# Reading a nanobody interface on a LytR/AlgR response regulator

The target is a LytR/AlgR family response regulator from Bacteroidales, possibly a single domain of it: MKWFELLQQPQEEIESIFVKSDYKLIQVELKNILYIEGLKDYIKIYEENSPKPILSLMSMKSIEELLPASRFIRVHRSYIVQKDKIRIIDRGRIVFGKNYIPVSDSYKQIFQDFLNKRS

The starting binder is a nanobody: QVQLVESGGGLVQAGGSLRLSCAASRRIDDFPSVAWFRQAPGKEREFVAKIRLASGSTTYGDSVKGRFTISRDNAEYLVYLQMDSLKPEDTAVYYCAARTVVIVGGENEKKDYWGQGTQVTVSS

In silico complex, binder last:
Amino acid sequence: MKWFELLQQPQEEIESIFVKSDYKLIQVELKNILYIEGLKDYIKIYEENSPKPILSLMSMKSIEELLPASRFIRVHRSYIVQKDKIRIIDRGRIVFGKNYIPVSDSYKQIFQDFLNKRS
Amino acid sequence: QVQLVESGGGLVQAGGSLRLSCAASRRIDDFPSVAWFRQAPGKEREFVAKIRLASGSTTYGDSVKGRFTISRDNAEYLVYLQMDSLKPEDTAVYYCAARTVVIVGGENEKKDYWGQGTQVTVSS
């Protein structure tokens, strides 16, 4: 197949990633992620319809390198959120059930740009 | 299957400016990050700048820090390299690279896609 014909084919999107948790590699489907929280040396991956987050020993920068920016936005040094899961913004905070996710000053412009595209 | 295309290269006088653009065959922000590299004749490829697209965070090579700015254009899904205060030493072929992740053997593997390069020539 010629490379020109390859350019016309549908592009595959990444659907999942592997993270290390509890000495195991766990496959995490991107569509299930609500948000990711950074804690000291760990991240917590919060998923739809799961009572417990996945804990992984890695940095926020490291997980950011695994995620497409078309679907995920960093809003705080400690939070990355899936764009399509944002339903409620209350007084500048993103709401997931009982959890409120702040948008820090350093990230307000990128968040505002995202909101402008959705309006 | 991803194709990257650089543009904006050319000939410029020392002290001048150029802006390079990087486009992809799909949305550039489908990648976690995009970087610029350069290679002068007879030299190893050198890191120039990187942007993490989810955060907007940038990183620069020491030789260009303060003179070059990497940015993105939300409206056109492009990544730019603004090159100011150009020096003859900046003469090189500049490459855009996009990094993504694929699953190989149950692990995340980095996969880099490269453009064909664009020539930047800075005359004294």
């Amino acid at each position: 197949m010629k490379w020109f014909e390859l350019l016309q084919q549908p592009q595959e999107e990444i659907e999942s990633i592997f993270v290390k948790s509890d000495y195991k590699l766990i496959q995490v489907e991107l569509k299930n992620i609500l948000y990711i929280e950074g804690l000291k040396d760990y991240i917590k991956i919060y998923e739809e319809n799961s009572p417990k987050p996945i804990l992984s020993l890695m940095s926020m920068k490291s997980i950011e390198e695994l995620l497409p920016a078309s679907r995920f936005i960093r809003v705080h040094r400690s939070y990355i959120v899936q764009k399509d899961k944002i339903r409620i913004i209350d007084r500048g905070r993103i709401v997931f059930g009982k959890n409120y996710i702040p948008v820090s000053d350093s990230y307000k412009q990128i968040f505002q740009d995202f909101l402008n595209k959705r309006s | 299957q991803v194709q990257l295309v650089e543009s904006g290269g050319g000939l410029v006088q020392a002290g001048g400016s150029l802006r390079l653009s990087c486009a992809a065959s799909r949305r550039i922000d489908d990648f976690p990050s995009v970087a610029w590299f350069r290679q002068a004749p007879g030299k190893e490829r050198e890191f120039v700048a990187k942007i993490r697209l989810a955060s907007g965070s940038t990183t620069y090579g020491d030789s260009v820090k303060g003179r070059f700015t990497i940015s993105r254009d939300n409206a056109e899904y492009l990544v730019y390299l603004q090159m100011d205060s150009l020096k003859p030493e900046d003469t090189a072929v500049y490459y855009c690279a996009a990094r993504t992740v694929v699953i190989v053997g149950g692990e995340n593997e980095k996969k880099d896609y490269w453009g064909q390069g664009t020539q930047v020539t800075v005359s004294s």

The target site combines hydrophobic residues (Ile14, Ile17, Phe18, Leu66), acidic helix residues (Glu64, Glu65), a loop through Ala69 and Ser70, and strand residue Arg74. Numbering is sequential along each chain and follows no antibody scheme.

All structures, and all verdicts on whether binding rises, falls or holds, come from computation rather than measurement. Each mutant is made from, and compared with, the template: the best design so far.

## 1. Positions 31 and 52

Binder Phe31 grazes target Pro68 and Ala69, while Arg52 lies against target Glu64, salt-bridges Glu65 and sits near the like-charged Lys61. Are methionine in place of Phe31 and lysine in place of Arg52 harmful or helpful to the complex?

Very harmful, by prediction. No reliable bound structure emerges, so the cause is unclear, but preserving the positive charge is not enough here.

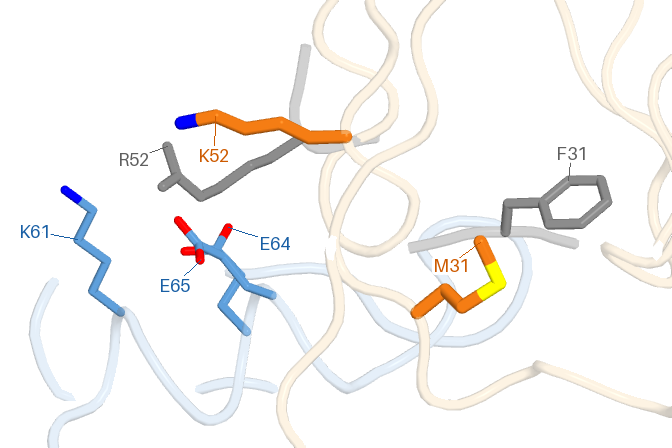
The Lys52 and Met31 swaps near target Lys61, Glu64 and Glu65, with old side chains gray, new ones orange and target residues blue. Here and below, any dashes link polar atoms that lie close in one sampled model; some don't hold up in repeat predictions, and the text doesn't count them.

## 2. Positions 32 and 52

Binder Pro32 rests on target Glu65 and Leu67, and Arg52 pairs with Glu65. Do alanine in place of Pro32 and leucine in place of Arg52 compromise binding?

No, the mutant roughly matches the template in predicted binding, and the template stays. Ala32 loses target Leu67; Leu52 covers Glu64 and Glu65 without a salt bridge. Binder Arg26, Asp30 and Ser33 lose hydrogen bonds, while Phe31 gains a backbone one to target Ala69. Relief from repulsion by target Lys61 may offset the losses.

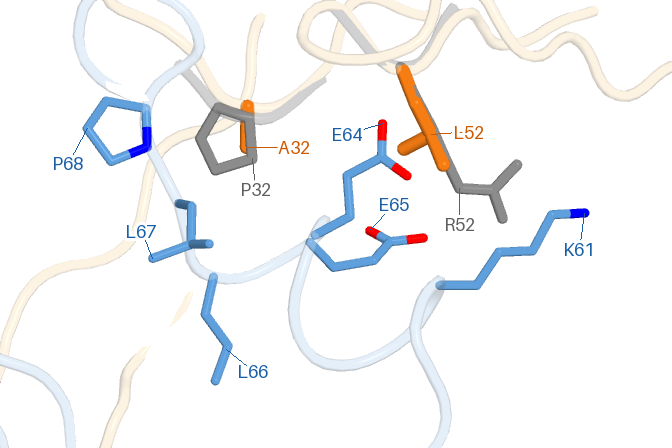
The Leu52 and Ala32 swaps beside target Lys61 and Glu64 through Pro68.

## 3. Positions 32 and 54

Binder Ala54 nestles against target Glu64 and Ala69, its backbone bonded to that of Arg74; Pro32 touches target Glu65 and Leu67. Do lysine in place of Pro32 and leucine in place of Ala54 make a better binder?

No, a far worse one is predicted, with no dependable pose. Either larger side chain could crowd a close fit.

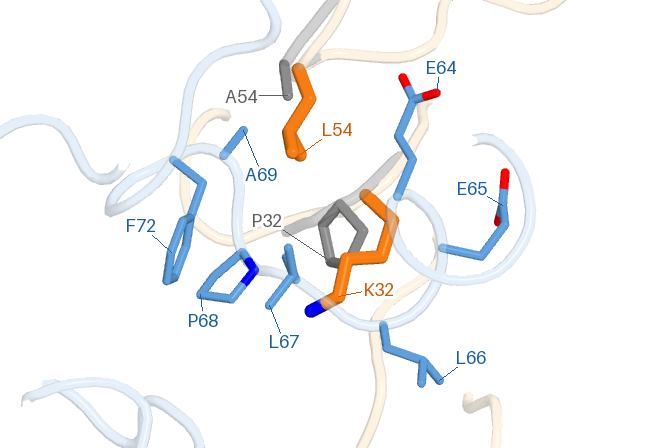
The Leu54 and Lys32 swaps beside target Glu64 through Ala69 and Phe72.

## 4. Positions 32 and 109

Binder Glu109 has no lasting target contact, whereas Pro32 meets target Glu65 and Leu67. Do alanine in place of Pro32 and valine in place of Glu109 rate as positive, negative or null for affinity?

Negative, most likely, as modelled. Val109 also makes no lasting contact. Ala32 again loses target Leu67, Phe31 again bonds to target Ala69, and Ser33 releases target Glu65. Perhaps losing proline carries a cost that Leu52 masked in mutant 2, though Val109 could contribute.

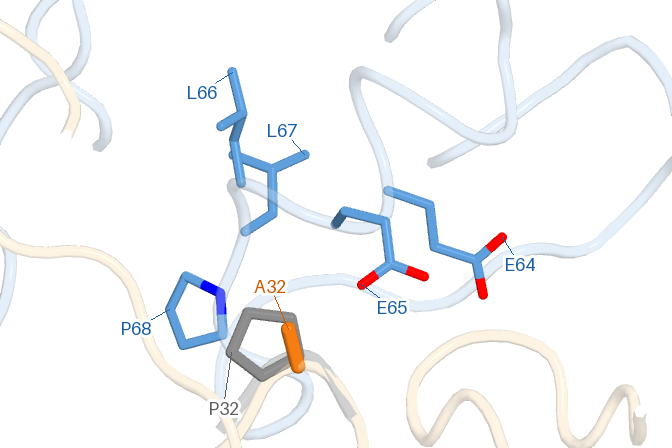
The Ala32 swap beside target Glu64 through Pro68.

## 5. Positions 52 and 55

Binder Ser55 hydrogen-bonds to target Glu64 and leans on Arg74, near the Arg52 salt bridge to target Glu65. Is lysine in place of both Arg52 and Ser55 harmful or helpful?

Severely harmful in the prediction, which yields no trustworthy complex. The glutamates look inviting, but target Lys61 and Arg74 flank them and may repel the lysines.

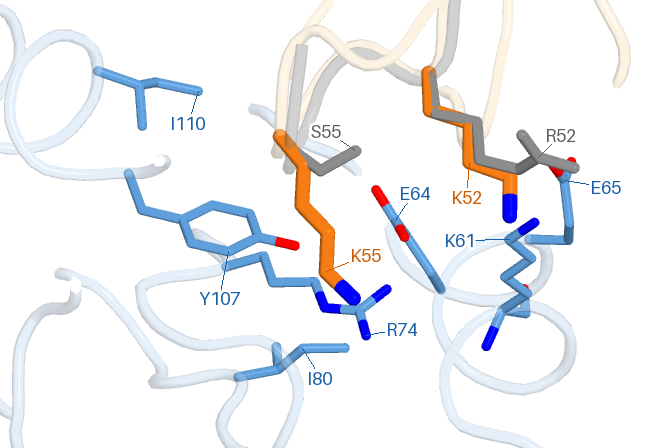
The Lys55 and Lys52 swaps, laid onto the template's pose, near target Lys61, Glu64, Glu65 and Arg74.

## 6. Positions 29 and 101

Binder Asp29 lies along target Ala69 and Ser70, bonding backbone to backbone, and Val101 touches target Ile14 and Leu66. Do tyrosine in place of Asp29 and phenylalanine in place of Val101 compromise binding?

No, they are a predicted improvement, and this mutant becomes the template. Tyr29 keeps the backbone bonds, which need no acidic side chain. Phe101 additionally reaches target Ile17, and Pro32 gains target Ile14 and Leu66. Broader hydrophobic burial may explain the gain, but neither swap is isolated.

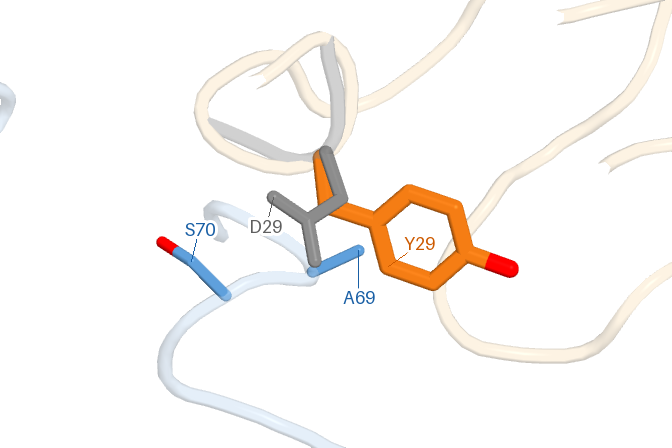
The Tyr29 swap beside target Ala69 and Ser70.

## 7. Positions 101 and 108

Binder Phe101 covers target Ile14, Ile17 and Leu66; Asn108 touches target Phe18 and Leu66 and hydrogen-bonds to the Phe18 backbone. Do tryptophan in place of Phe101 and glutamate in place of Asn108 make a better binder?

No, the computed result is much worse, and placement is uncertain. Tryptophan may be too bulky, and glutamate brings charge to a greasy patch while lacking asparagine's hydrogen-bond donor.

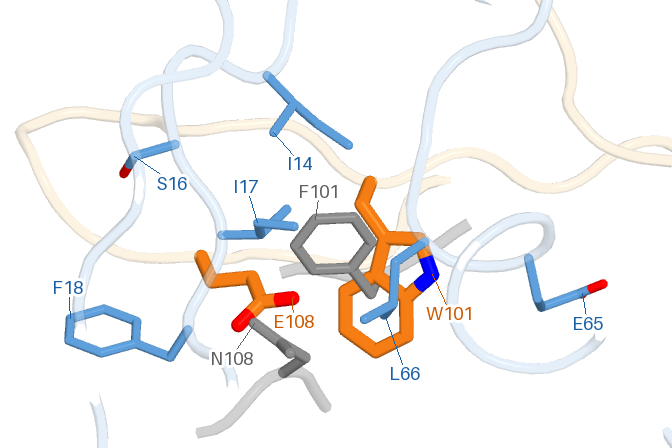
The Trp101 and Glu108 swaps near target Ile14, Ile17, Phe18 and Leu66.

## 8. Positions 26 and 103

Binder Arg26 now only brushes target Gln11 through Glu13, and Ile103 sits on target Phe18. Are glycine in place of Arg26 and leucine in place of Ile103 positive, negative or null for affinity?

Strongly negative, by prediction, with no convincing pose. The old contacts hardly explain so large a drop; altered loop shape is one possibility.

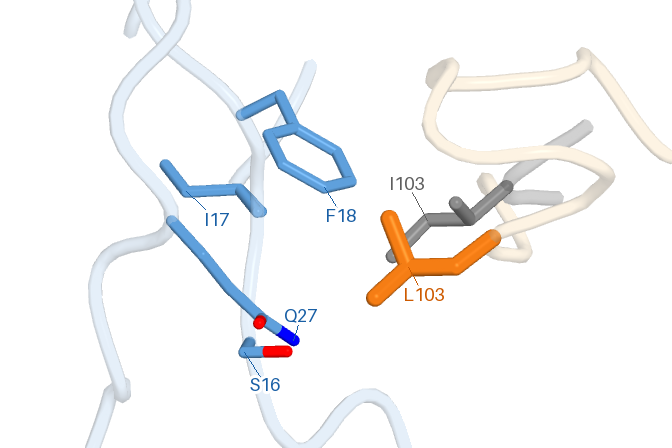
The Leu103 swap near target Ser16, Ile17 and Phe18.

## 9. Positions 30 and 101

Binder Asp30 hydrogen-bonds to target Ser70, and Phe101 occupies the patch around target Leu66. Are glycine in place of Asp30 and leucine in place of Phe101 harmful or helpful?

The prediction is very harmful, and the complex cannot be modelled reliably. Glycine removes the bonding side chain and may loosen CDR1; leucine's share is unknown.

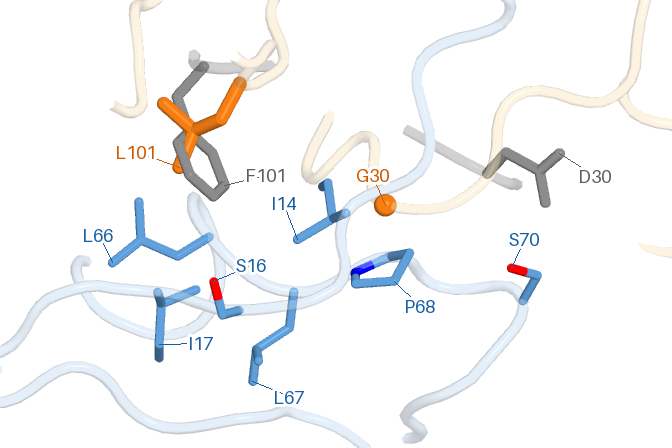
The Leu101 and Gly30 swaps, laid onto the template's pose, near target Ile14, Ile17, Leu66 and Ser70.

## 10. Positions 52 and 106

Binder Arg52 touches target Lys61 and Glu64 and pairs with Glu65, while Gly106 skims target Phe18 and Leu25. Do leucine in place of Arg52 and phenylalanine in place of Gly106 compromise binding?

No, predicted binding improves, and both swaps enter the template. Leu52 lies across target Lys61, Glu64 and Glu65, and Phe106 meets target Phe18. Binder Asn74 gains packing against target Asp113, although Ser33 loses its bond to target Glu65 and Asn108 leaves target Leu66. Aromatic packing and reduced repulsion plausibly outweigh the lost salt bridge.

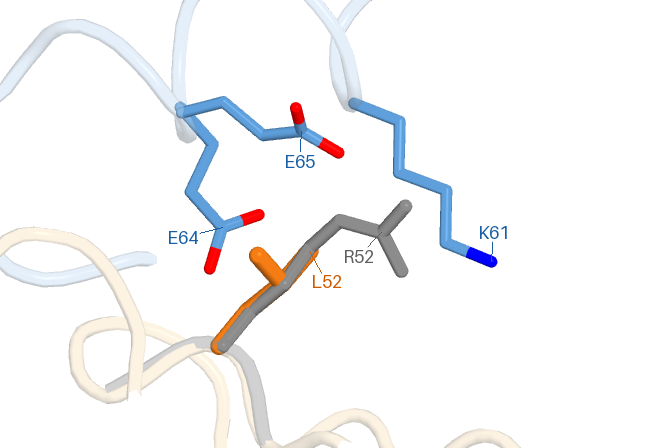
The Leu52 swap beside target Lys61, Glu64 and Glu65.

## 11. Positions 30 and 50

Binder Asp30 bonds to target Ser70 near the like-charged Glu13, and Lys50 salt-bridges target Glu65. Do glycine in place of Asp30 and arginine in place of Lys50 make a better binder?

No, a far worse one, as computed. Gly30 merely grazes the target, Arg50 finds no stable partner, and Asn74 loses its packing on target Asp113. Losing both polar anchors probably matters, especially with the Arg52 bridge already gone.

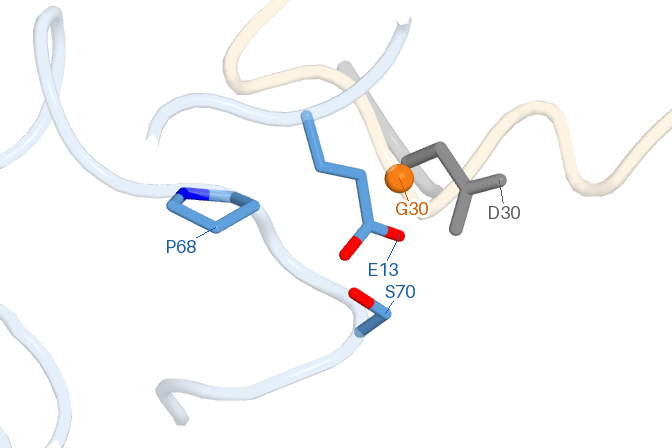
The Gly30 swap near target Glu13, Pro68 and Ser70.

## 12. Positions 107 and 108

Binder Glu107 hardly reaches target Phe18, whereas Asn108 rests on it and bonds to its backbone. How do valine in place of Glu107 and tryptophan in place of Asn108 rate for affinity?

Strongly negative in the model, with no credible pose. As in mutant 7, losing the compact, hydrogen-bonding asparagine is a suspect.

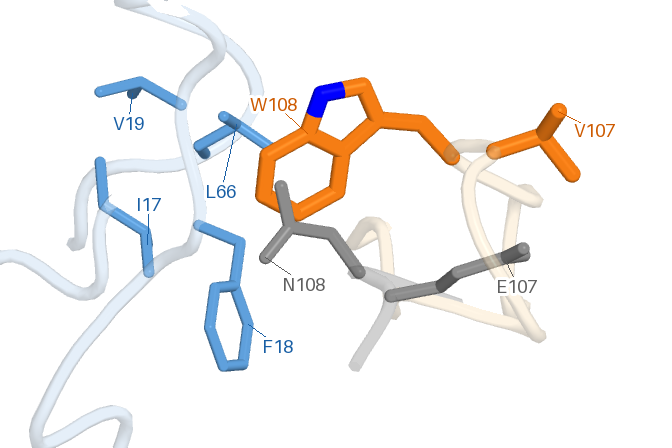
The Trp108 and Val107 swaps, laid onto the template's pose, near target Ile17, Phe18, Val19 and Leu66.

## 13. Positions 54 and 55

Binder Ala54 and Ser55 both meet target Glu64 and Arg74, and Ala54 also touches target Ala69. Are threonine in place of Ala54 and arginine in place of Ser55 harmful or helpful?

Very harmful, the prediction says. Thr54 hydrogen-bonds to target Glu64, and Arg55 salt-bridges it and bonds to target Tyr107. However, the backbone bond to target Arg74 disappears and Arg55 sits near that positive charge. Leu52 also loses target Lys61, and Asn74 its packing on target Asp113. The new bonds apparently cannot repay the disturbed fit.

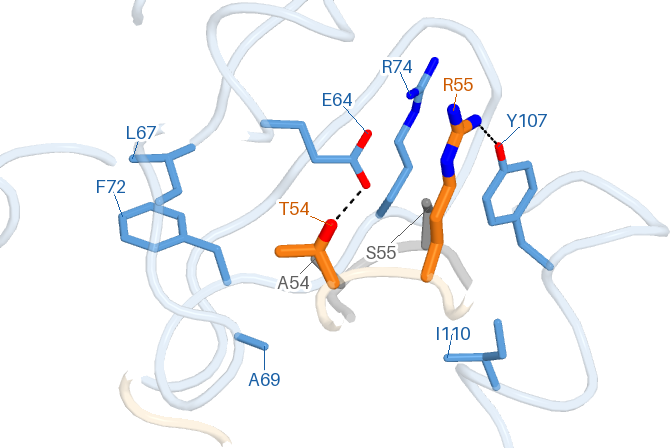
The Thr54 and Arg55 swaps near target Glu64, Ala69, Arg74 and Tyr107.

## 14. Positions 54 and 59

Binder Ala54 fits among target Glu64, Ala69 and Arg74, while Thr59 brushes target Lys61. Do arginine in place of Ala54 and serine in place of Thr59 compromise binding?

Yes, badly, by prediction, and no clear pose remains. Together with mutants 3 and 13, this suggests little room at position 54.

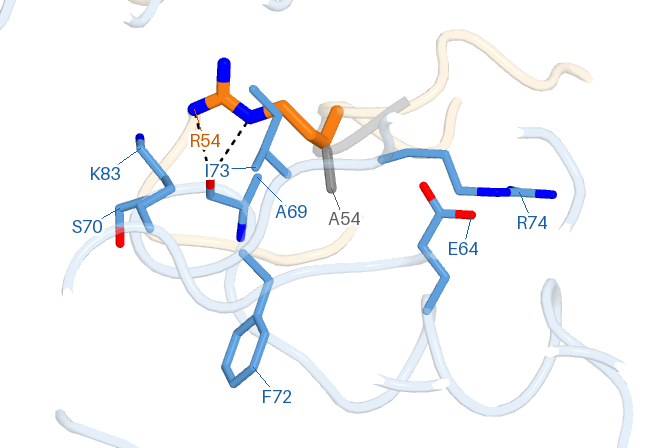
The Arg54 swap near target Glu64, Ala69, Arg74 and Lys83.

## 15. Positions 101 and 107

Binder Phe101 now contacts target Glu65 and Leu66, and Glu107 skims target Phe18. Do valine in place of Phe101 and glycine in place of Glu107 make a better binder?

Yes, they are predicted to, and both are kept. Val101 touches only target Leu66, and Gly107 remains marginal, so contacts do not explain the gain. Glycine may ease the turn beside Phe106. The return to valine shows that the ring at 101 is dispensable in this setting.

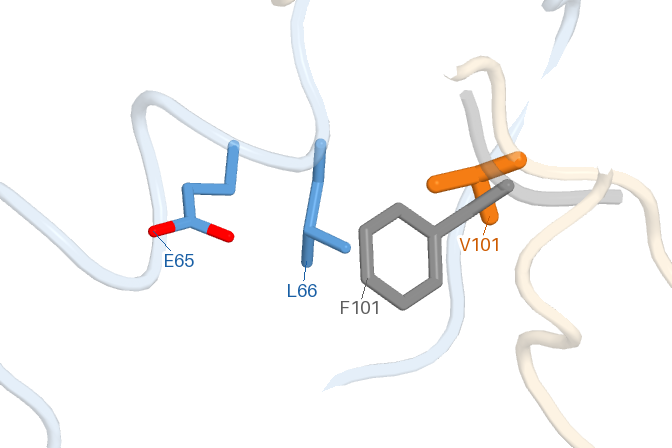
The Val101 swap beside target Glu65 and Leu66.

## What the target wants

Mutant 15 is the best overall, with a confidently modelled interface and far better predicted binding than the start. It differs from the start by Tyr29, Leu52, Phe106 and Gly107: QVQLVESGGGLVQAGGSLRLSCAASRRIYDFPSVAWFRQAPGKEREFVAKILLASGSTTYGDSVKGRFTISRDNAEYLVYLQMDSLKPEDTAVYYCAARTVVIVGFGNEKKDYWGQGTQVTVSS

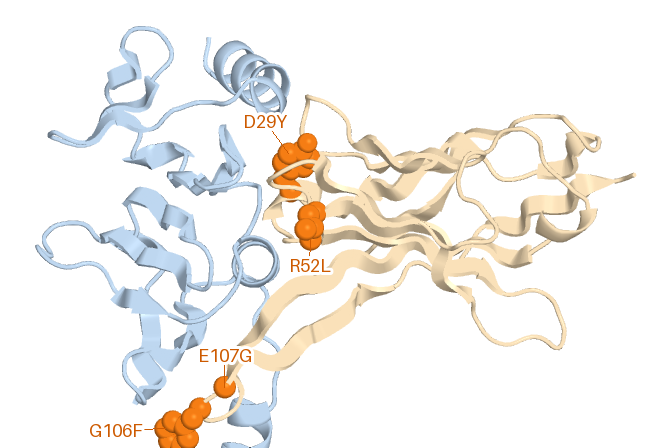
The final complex, with the target pale blue, the binder pale orange and side chains that differ from the start as orange spheres.

The predictions favor hydrophobic cover for the target's nonpolar patch: binder Pro32 against Ile14, Leu66 and Leu67, Val101 on Leu66, and Ile103 and Phe106 on Phe18. Binder Asn108 adds a hydrogen bond to the Phe18 backbone, and Tyr29 and Asp30 hold the target's Ala69–Ser70 loop.

At the acidic helix, they favor binder Lys50 paired with target Glu65, neutral leucine at 52, and small Ala54 and Ser55 against target Glu64 and Arg74. Binder framework residues Arg72, Asn74 and Glu76 extend the interface to target Ile110, Asp113, Lys83 and Lys117, but were never varied.

They disfavor bulk at binder position 54, positive charge at 55, lysine at 52, glycine at 30, and replacing Pro32, Lys50 or Asn108. Because every swap came with a partner, these preferences remain inferences.